# Case Study: Binder Design Against LolA

The target is the outer membrane lipoprotein carrier protein LolA from *Fusobacterium*.

Target sequence: MKKWILTCFLLIFFTAFSSEKRISNIKNLAFSTQETLVVNSGERETGYDVKFQVPDKIRKEITFPEMNKGELYIYNGNEKTIYLPIFQQVTHEKISSDENRIIEVINYIFEKEKKDINFRKKYYNNEIKEISLEDGVTIKFNKFEKINGYLLPVSFELFDNDIKIGVINIKNYQIDPKFDGKEFVLE

Starting binder, a 67-residue minibinder: MRYRRFTKEEEEEEKRLEKELEKLIKEYKERRRRGEGGGDDEDLEALKEELRRLMEKYYKYVPYYQF

Co-folded model of the target and the binder:
């Protein structure tokens, strides 16, 4: 009787211990993005690959349109580094506010999932449909997917005063890829 | 930076800059290829500076296209 009870206890403990995958534990992300901006004359699409070290180190490489392909935007500290392949030229600028909405959204949900128990419960119950950013931009989530057991957004829309301003689609998530420190500086 | 709607004038300017940039980028690449290893080319440097000036104007619009 005690032996059987111990065996069942170990199985329950083992399964409970192995099932938890919390997004706030992610340290590094890589993914591909397609952005669609709504403009007066229709829609404008931009694609880029991201490497992100939580919370504030970002590498973006433009994949389309062709005119901009290969441009790099590296965010580290208070500066961004821009590489323009047409000139083989590096430029340094100060980071303005409200850059990298994808990263702002990711940081928002990671922080809320970490620190707000009610948000965390809703998030893992698929009840988070919308968030509001500090500047009043509203994010409406279209789709989440599990990637290596982590629940992550893969499509969302951006609204300013109830007017749709764009769509972000994310694919090819890599969870905790190894970064060797060269990703956030220009070679 | 805040996302905002471009005025019609801003959209037209952005499109104009794209067309000019495509033309100048092609010309710059062709001149650079012909003049590679040739030393000083004042016309190439002038073209590079005009291209840089247009790129700087164009990139004022790029942050509004990237979320």
């Amino acid at each position: 009787m005690k032996k059987w009870i111990l065996t069942c206890f170990l199985l329950i403990f083992f399964t409970a211990f192995s099932s938890e995958k919390r997004i706030s534990n992610i340290k590094n992300l890589a993914f591909s993005t397609q952005e669609t901006l709504v403009v007066n004359s229709g829609e404008r699409e931009t694609g880029y690959d991201v490497k992100f070290q939580v919370p504030d180190k970002i590498r973006k490489e433009i994949t389309f349109p062709e005119m901009n392909k290969g441009e790099l935007y590296i965010y580290n500290g208070n500066e961004k580094t821009i590489y323009l392949p047409i000139f083989q030229q590096v430029t340094h600028e100060k980071i303005s506010s409200d850059e990298n909405r994808i990263i702002e959204v990711i940081n928002y949900i990671f922080e809320k999932e970490k620190k707000d128990i009610n948000f965390r419960k809703k998030y893992y119950n698929n009840e988070i449909k919308e968030i509001s950013l500090e500047d009043g931009v509203t994010i409406k989530f279209n789709k989440f997917e599990k990637i290596n057991g982590y629940l992550l957004p893969v499509s969302f829309e951006l609204f300013d005063n109830d007017i749709k301003i764009g769509v972000i689609n994310i694919k090819n998530y890599q969870i905790d890829p190894k970064f060797d420190g060269k990703e956030f500086v220009l070679e | 930076m805040r996302y905002r709607r471009f005025t019609k004038e801003e959209e037209e300017e952005e499109k104009r800059l794209e067309k000019e940039l495509e033309k100048l980028i092609k010309e710059y690449k062709e001149r650079r290829r012909r003049g590679e290893g040739g030393g000083d080319d004042e016309d190439l440097e002038a073209l590079k500076e005009e291209l840089r000036r247009l790129m700087e104007k164009y990139y004022k619009y790029v942050p509004y296209y990237q979320f």

Every structure and every binding outcome below was computed from a modelled interface, and none was measured.

## R5D + F67D

The first design changed two loop residues of the binder, R5 near the N-terminus and F67 at the C-terminus. It is expected to be a weaker binder than the start, so neither edit was kept. F67 had been well buried, packing on the target's E35, L37, R101, L158, G166 and I168, while its backbone hydrogen-bonded to E35 and I102. R5 had only grazed I163. The model did not place either aspartate reliably, so their new contacts cannot be read. A likely reason is that a charged side chain suits the greasy surroundings of position 67 poorly.

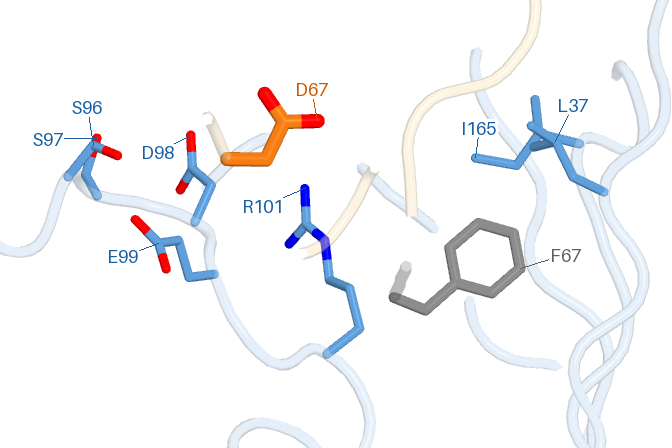
Close-up of F67D, laid onto the earlier design's pose, with the old side chain in gray, the new one in orange and target residues including L37, R101 and I165 in blue. These views use one predicted model apiece and draw its polar contacts as dashes; the text follows the consensus of the predictions, so the two can differ.

## M1L + K8R + E18L

This design edited the N-terminal loop at M1 and helix 1 at K8 and E18. Computed binding stayed about level with the running best, which remained the start. M1 had no lasting contact before or after, and K8 gave up only a light touch on the target's N40. The real exchange was at position 18, where E18 had formed a salt bridge with the target's R44 and L18 packed against M67 instead. Perhaps the new greasy contact roughly paid for the lost charge pair.

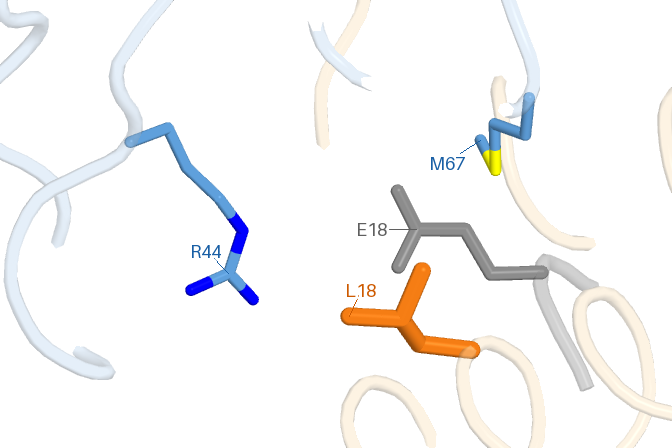
Close-up of E18L, with the target's R44 and M67.

## E11Y + R52K + Y59F

One edit fell in helix 1 (E11Y) and two in helix 2 (R52K, Y59F). The design is expected to be a weaker binder, and the running best stood. E11 had packed on the target's V39 and N40 and hydrogen-bonded to S41 and to the backbone of N40 and S41. R52 had hydrogen-bonded to Q89, and Y59 to E71. Phenylalanine has no hydroxyl with which to keep that last bond, but the replacements were not confidently placed, and the loss cannot be assigned to one edit.

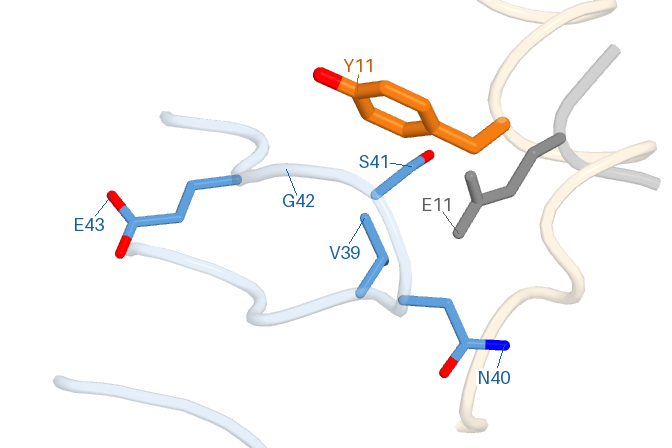
Close-up of E11Y, with target residues V39, N40 and S41 among those drawn.

## R52M + Y59K + Q66N

Two helix 2 residues and one in the C-terminal loop changed together here. The prediction was no real change, so nothing was carried forward. R52 lost its hydrogen bond to the target's Q89, but M52 packed on F87. K59 held no lasting contact in place of the Y59 bond to E71, and N66 traded a hydrogen bond with K60 for packing on E99. Elsewhere, the binder's Y28 gained F87, while E11 lost a hydrogen bond to S41 and K29 its packing on I86. The mixture of gains and losses fits a level result.

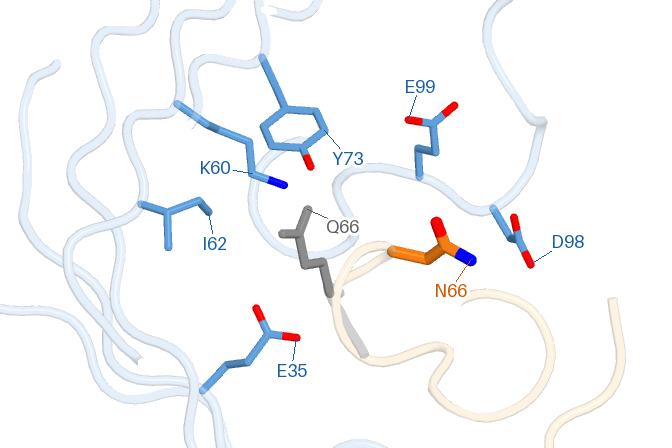
Close-up of Q66N, with target residues E35, K60 and E99 among those drawn.

## E11G + F67M

This design removed the side chain of E11 in helix 1 and put methionine at the C-terminal position 67. Computed binding was again about even with the running best, and the start was retained. The edits touched two well-connected residues: E11, with its hydrogen bonds around the target's N40 and S41, and F67, in its pocket beside L37 and I168. Neither new residue was modelled with confidence. Methionine is at least still greasy, which may be why position 67 tolerated it.

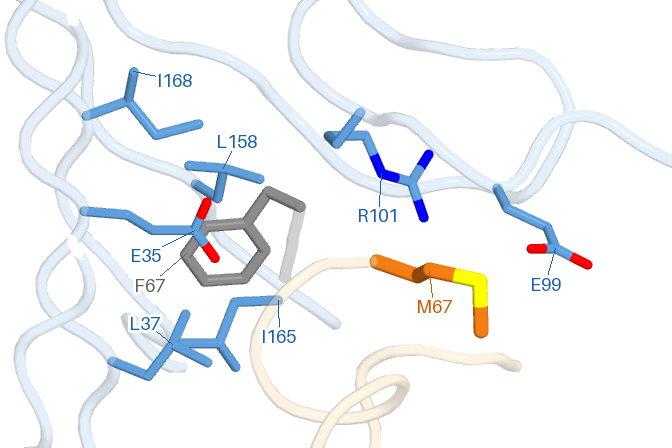
Close-up of F67M, with target residues L37, R101, L158 and I168 among those drawn.

## K48Y + F67I

K48, in helix 2, became tyrosine, and F67 became isoleucine. The predicted outcome was unchanged, and neither edit was adopted. K48 had packed on the target's F87, a contact that an aromatic ring could plausibly also make, while isoleucine kept position 67 greasy. The poses of both new side chains were uncertain, so the contacts do not show how binding was maintained.

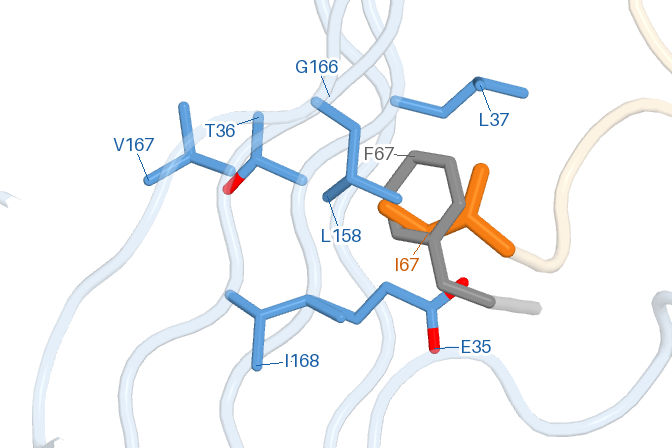
Close-up of F67I, with target residues E35, L37, L158 and I168 among those drawn.

## E22N + K29R + F67L

Two helix 1 residues and the C-terminal residue were edited. This design is expected to be a stronger binder than the start, and all three edits were carried forward. E22 had merely grazed the target's M67, whereas N22 packed on it. K29 had packed on I86; R29 instead formed a salt bridge with E66. L67 kept its backbone hydrogen bond to E35 and its packing on E35, L37, R101, G166 and I168, lost L158, and moved its other backbone bond from I102 to R101. The new pairing of opposite charges at E66 is a plausible contributor, but the trio was never separated.

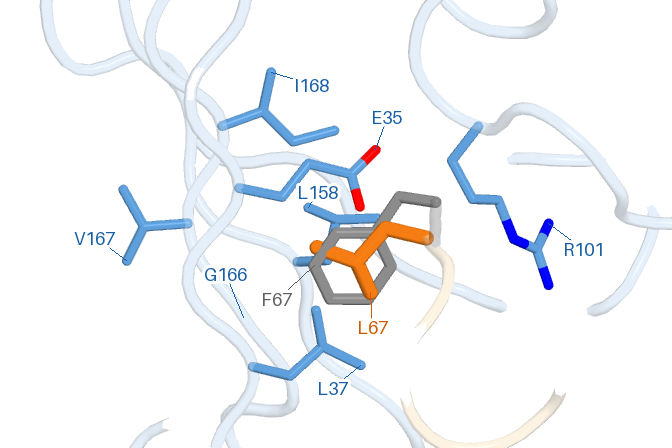
Close-up of F67L, with target residues E35, L37, R101 and I168 among those drawn.

## R5E + L51V + R52Q

From the new running best, this design edited R5 in the N-terminal loop and L51 and R52 in helix 2. Computed binding went down, and the edits were dropped. R5 had packed on the target's N40, L51 on F87, and R52 on F87 with a hydrogen bond to Q89. None of the replacements had a dependable pose. Valine is smaller than leucine and may have covered F87 less well, though any of the three edits could be responsible.

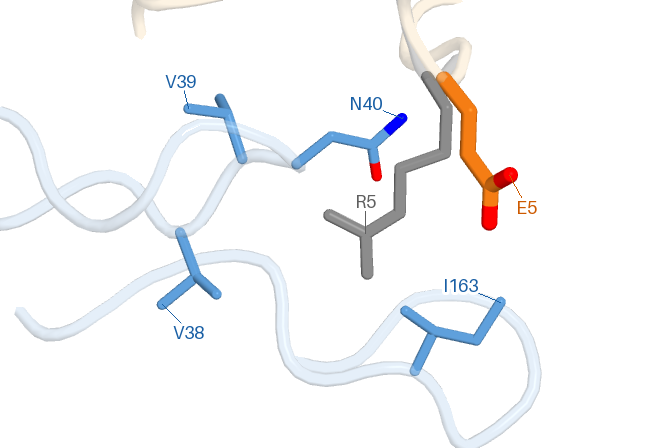
Close-up of R5E, with target residues V39, N40 and I163 among those drawn.

## M55L + Q66K + L67Y

The edits were M55L in helix 2 and Q66K and L67Y at the C-terminus. The result was a large predicted loss, and the running best stayed in place. M55 had packed on the target's F87, Q66 had lightly touched E35, L37 and Y73, and L67 had filled the greasy pocket by L37 and I168. The new contacts could not be read with confidence. Since phenylalanine had been accommodated at position 67, tyrosine's polar hydroxyl is a more likely problem there than its ring, but the other two edits may also have contributed.

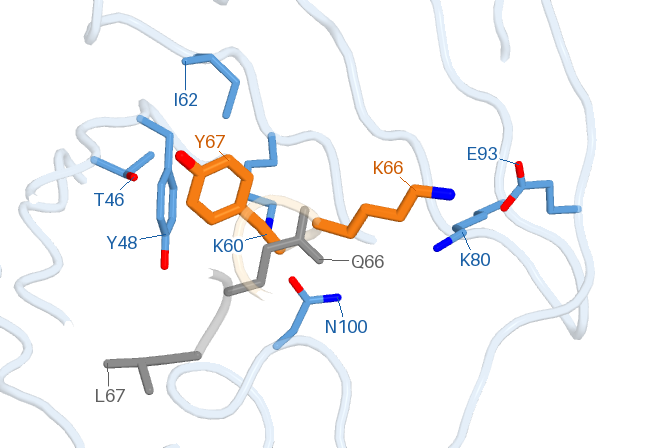
Close-up of L67Y and Q66K, laid onto the earlier design's pose, with target residues T46, K60 and I62 among those drawn.

## Y3F + Y28F + Y65V

Three tyrosines were replaced, in the N-terminal loop, helix 1 and the C-terminal loop. The design is expected to be a weaker binder, and none of the edits was kept. Y3 had hydrogen-bonded to the target's R101 and packed on it and on I165; F3, without the hydroxyl, kept only I165. F28 just grazed I86, where Y28 had packed. V65 moved from R44 to Y73. New packing by the binder's V62 on R44 and Y64 on N68 evidently did not make up the difference.

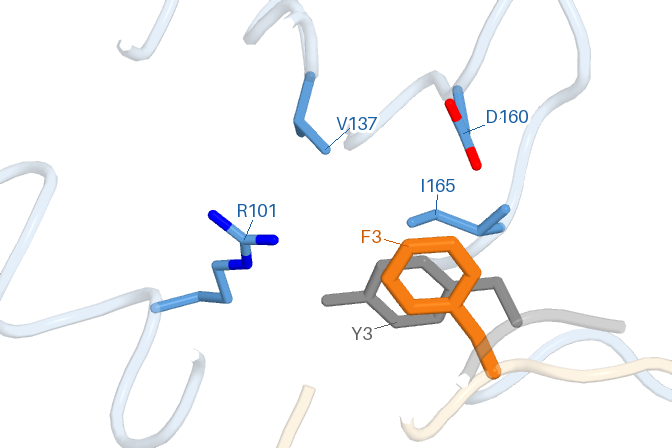
Close-up of Y3F, with target residues R101 and I165 among those drawn.

## K48P + Y65K

This pair joined a helix 2 edit to one in the C-terminal loop. Computed binding fell, and the running best was left as it was. K48 had packed on the target's F87 and Y65 on R44, and neither replacement was placed reliably. Proline tends to disrupt helices, which may explain why it fared worse at position 48 than tyrosine had, although Y65K came with it.

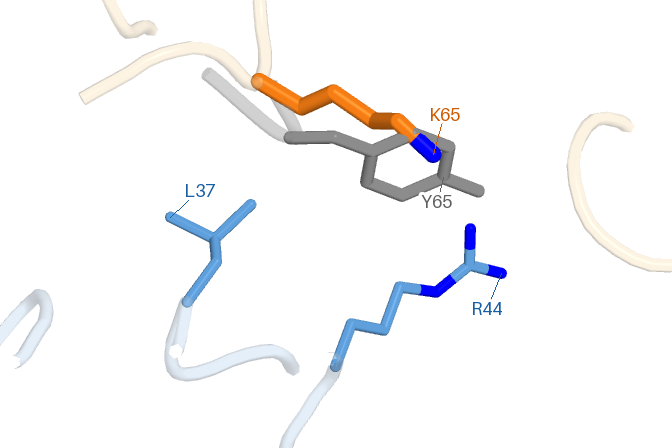
Close-up of Y65K, with the target's L37 and R44.

## Y58D + L67I

Y58 lies in helix 2 and L67 at the C-terminus. Together these edits brought a large predicted loss, and neither was carried forward. Y58 had packed on the target's M67, and L67 had occupied its usual greasy site. The poses of the new residues were unclear. Isoleucine at position 67 had earlier come with no predicted loss, albeit in the starting background, so suspicion falls more on the charged aspartate set against greasy M67.

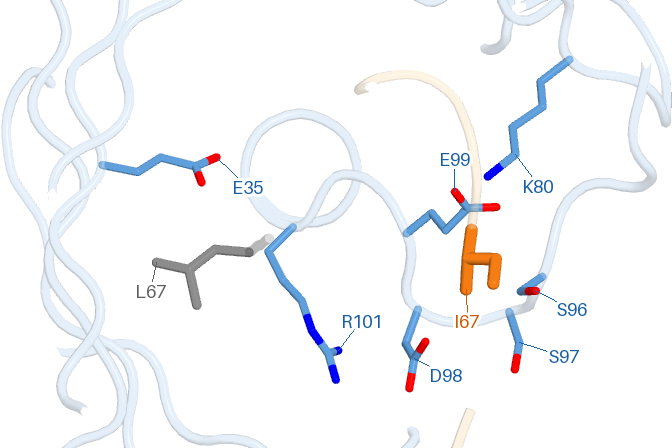
Close-up of L67I, laid onto the earlier design's pose, with target residues E35, D98 and R101 among those drawn.

## F6L + M55F

One edit was in the N-terminal loop and the other in helix 2. Computed binding went up, and both edits joined the running best. L6 kept the backbone hydrogen bond to the target's N40 that F6 had made. M55 had packed on F87 alone; F55 packed on both F87 and M67. The binder's Y3 gained L37 but lost its hydrogen bond to R101, while E11 packed on V39 and hydrogen-bonded to the backbone of N40. The broad aromatic ring at position 55 probably helped to cover the greasy patch.

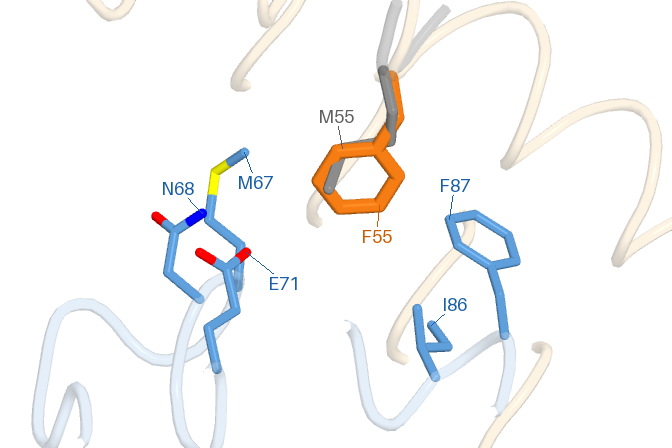
Close-up of M55F, with target residues M67, I86 and F87 among those drawn.

## I25A + Q66H

This design shortened a helix 1 side chain and placed histidine in the C-terminal loop. The predicted gain was large, and both edits were carried forward. I25 had packed on the target's M67 and I86, while A25 kept only M67. Q66 had brushed L37; H66 packed on T46. The whole pose shifted: N22 gained packing on E66 and a hydrogen bond to the backbone of M67, and K26 packed on E66. In exchange, Y3 lost I165, L6 its backbone bond to N40, and E11 its packing on V39. Small alanine may have given helix 1 room to resettle, but the two edits were not tested apart.

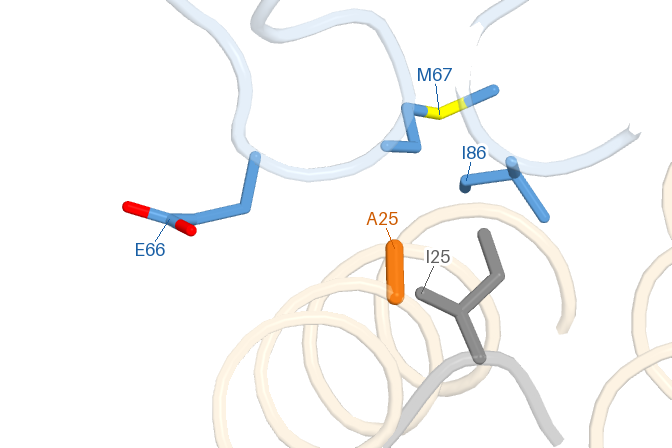
Close-up of I25A, with the target's E66, M67 and I86.

## Y3F + Y65V

Two loop tyrosines were replaced, this time with Y28 left intact. The design was predicted to bind about as well as the running best, which was retained. Y3 had packed on the target's N40; F3 packed on L37 and V39, and its backbone hydrogen-bonded to N40. Y65 had only skimmed E35, L37 and R44, and V65 skimmed E35 alone. The earlier trio with Y28F had lost predicted binding, which hints that Y28 matters more than these two, though the backgrounds differed.

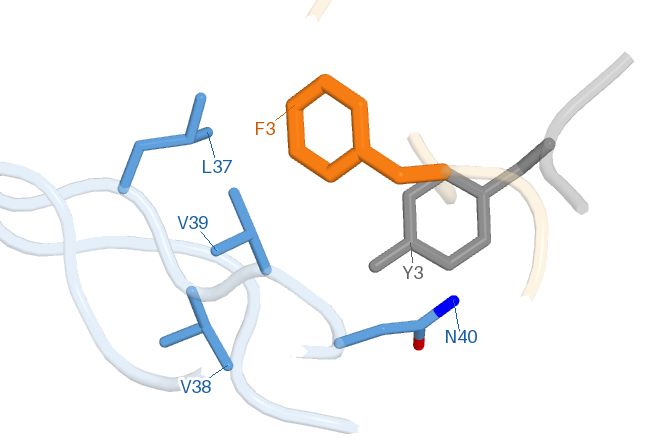
Close-up of Y3F, with target residues L37, V39 and N40 among those drawn.

## L21A + V62I

L21 is in helix 1 and V62 in the loop after helix 2. The pair is expected to be a weaker binder, and the running best did not change. A21 still packed on the target's M67, but alanine offers less greasy surface than leucine. I62 only skimmed R44, on which V62 had packed. E11 also lost S41. The binder's Y3 regained R101 and I165, and L6 its backbone bond to N40, without rescuing the prediction.

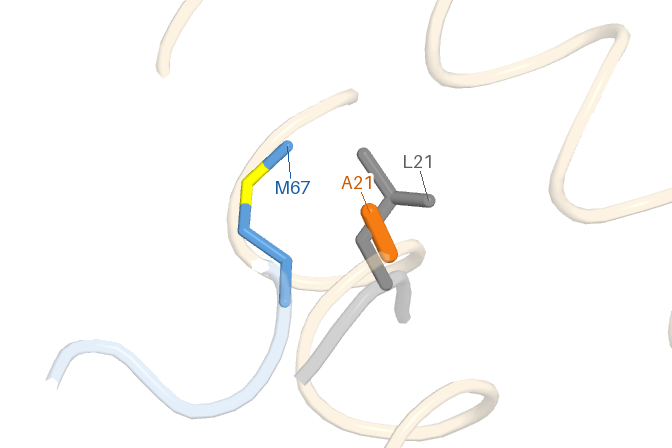
Close-up of L21A, with the target's M67.

## E11Q + E18V + R29V

All three edits were in helix 1. They led to a large predicted loss and were not adopted. R29 had made a salt bridge with the target's E66, hydrogen-bonded to its backbone and packed on K69; V29 packed on I86 instead. Q11 moved from S41 to N40, and V18 packed on M67, which E18 had barely reached. Elsewhere, Y28 lost its bond to the backbone of I86, K48 its bond to Q88, and L51 its packing on I86. Y3 regained R101 and I165, and R52 a bond to Q89. Uncharged valine cannot pair with E66, a likely part of the loss.

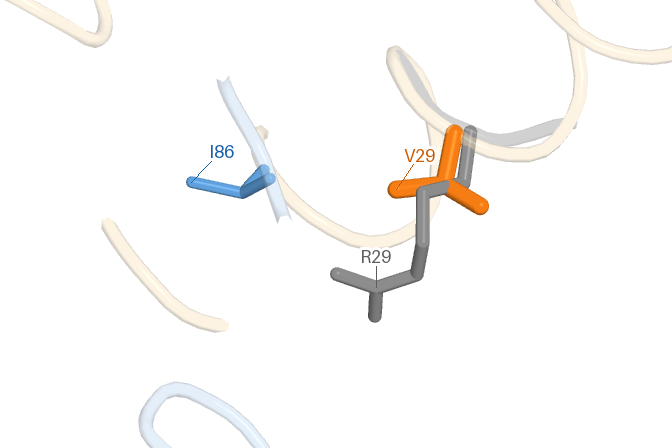
Close-up of R29V, with the old binder laid onto the new pose and the target's I86 drawn.

## The Final Design

The overall best was the design that introduced I25A + Q66H. It also carried F6L, E22N, K29R, M55F and F67L, and its predicted gain over the start was large.

Final binder: MRYRRLTKEEEEEEKRLEKELNKLAKEYRERRRRGEGGGDDEDLEALKEELRRLFEKYYKYVPYYHL

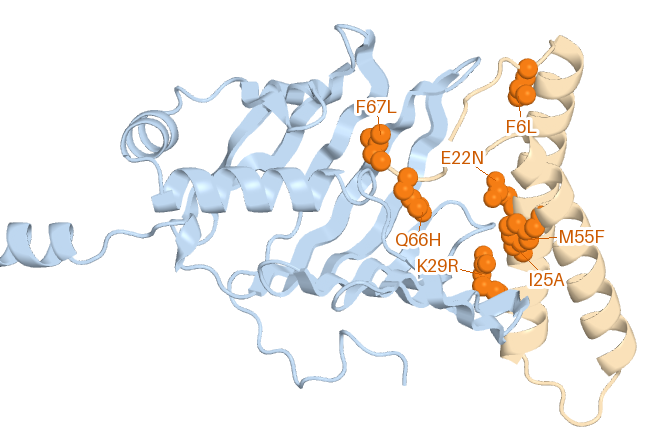
The whole final complex, with the target in pale blue, the binder in pale orange and the side chains that differ from the start as orange spheres.

## What This Target Wants from a Binder

The predictions favor a greasy face built from both helices against the target's M67, I86 and F87. In helix 2, that means leucine at 51, phenylalanine at 55 and tyrosine at 58; designs with L51V, M55L or Y58D all lost predicted binding, though always alongside other edits. In helix 1, leucine at 21 appears to suit M67 better than alanine, whereas alanine at 25 was part of the largest gain. Tyrosine at 28, which bonds to the backbone of I86, also seems worth keeping.

Beside that patch, the target's E66 favors a positive partner. Arginine at 29 supplies it, with asparagine at 22 and lysine at 26 close by. Valine at 29 gave up the charge pair in a design that fared far worse. E14, which was never edited, pairs with the target's R44.

The C-terminal residue should be greasy and uncharged, to sit among L37, R101, G166 and I168. Leucine belongs to the best design, and phenylalanine, methionine and isoleucine each appeared without a predicted loss in at least one background. Aspartate and tyrosine are best avoided. Next to it, histidine at 66 accompanied a large gain, but its own share is unknown.

Other positions call for less certainty. Phenylalanine at 3 and valine at 65 look tolerable together. At 48, lysine serves well, tyrosine was tolerated and proline is a risk. Acidic residues at 5 appeared only in weaker designs, never alone. Position 11 gave mixed results: glycine came with no change, while tyrosine and glutamine came with losses, so keeping glutamate is the cautious choice.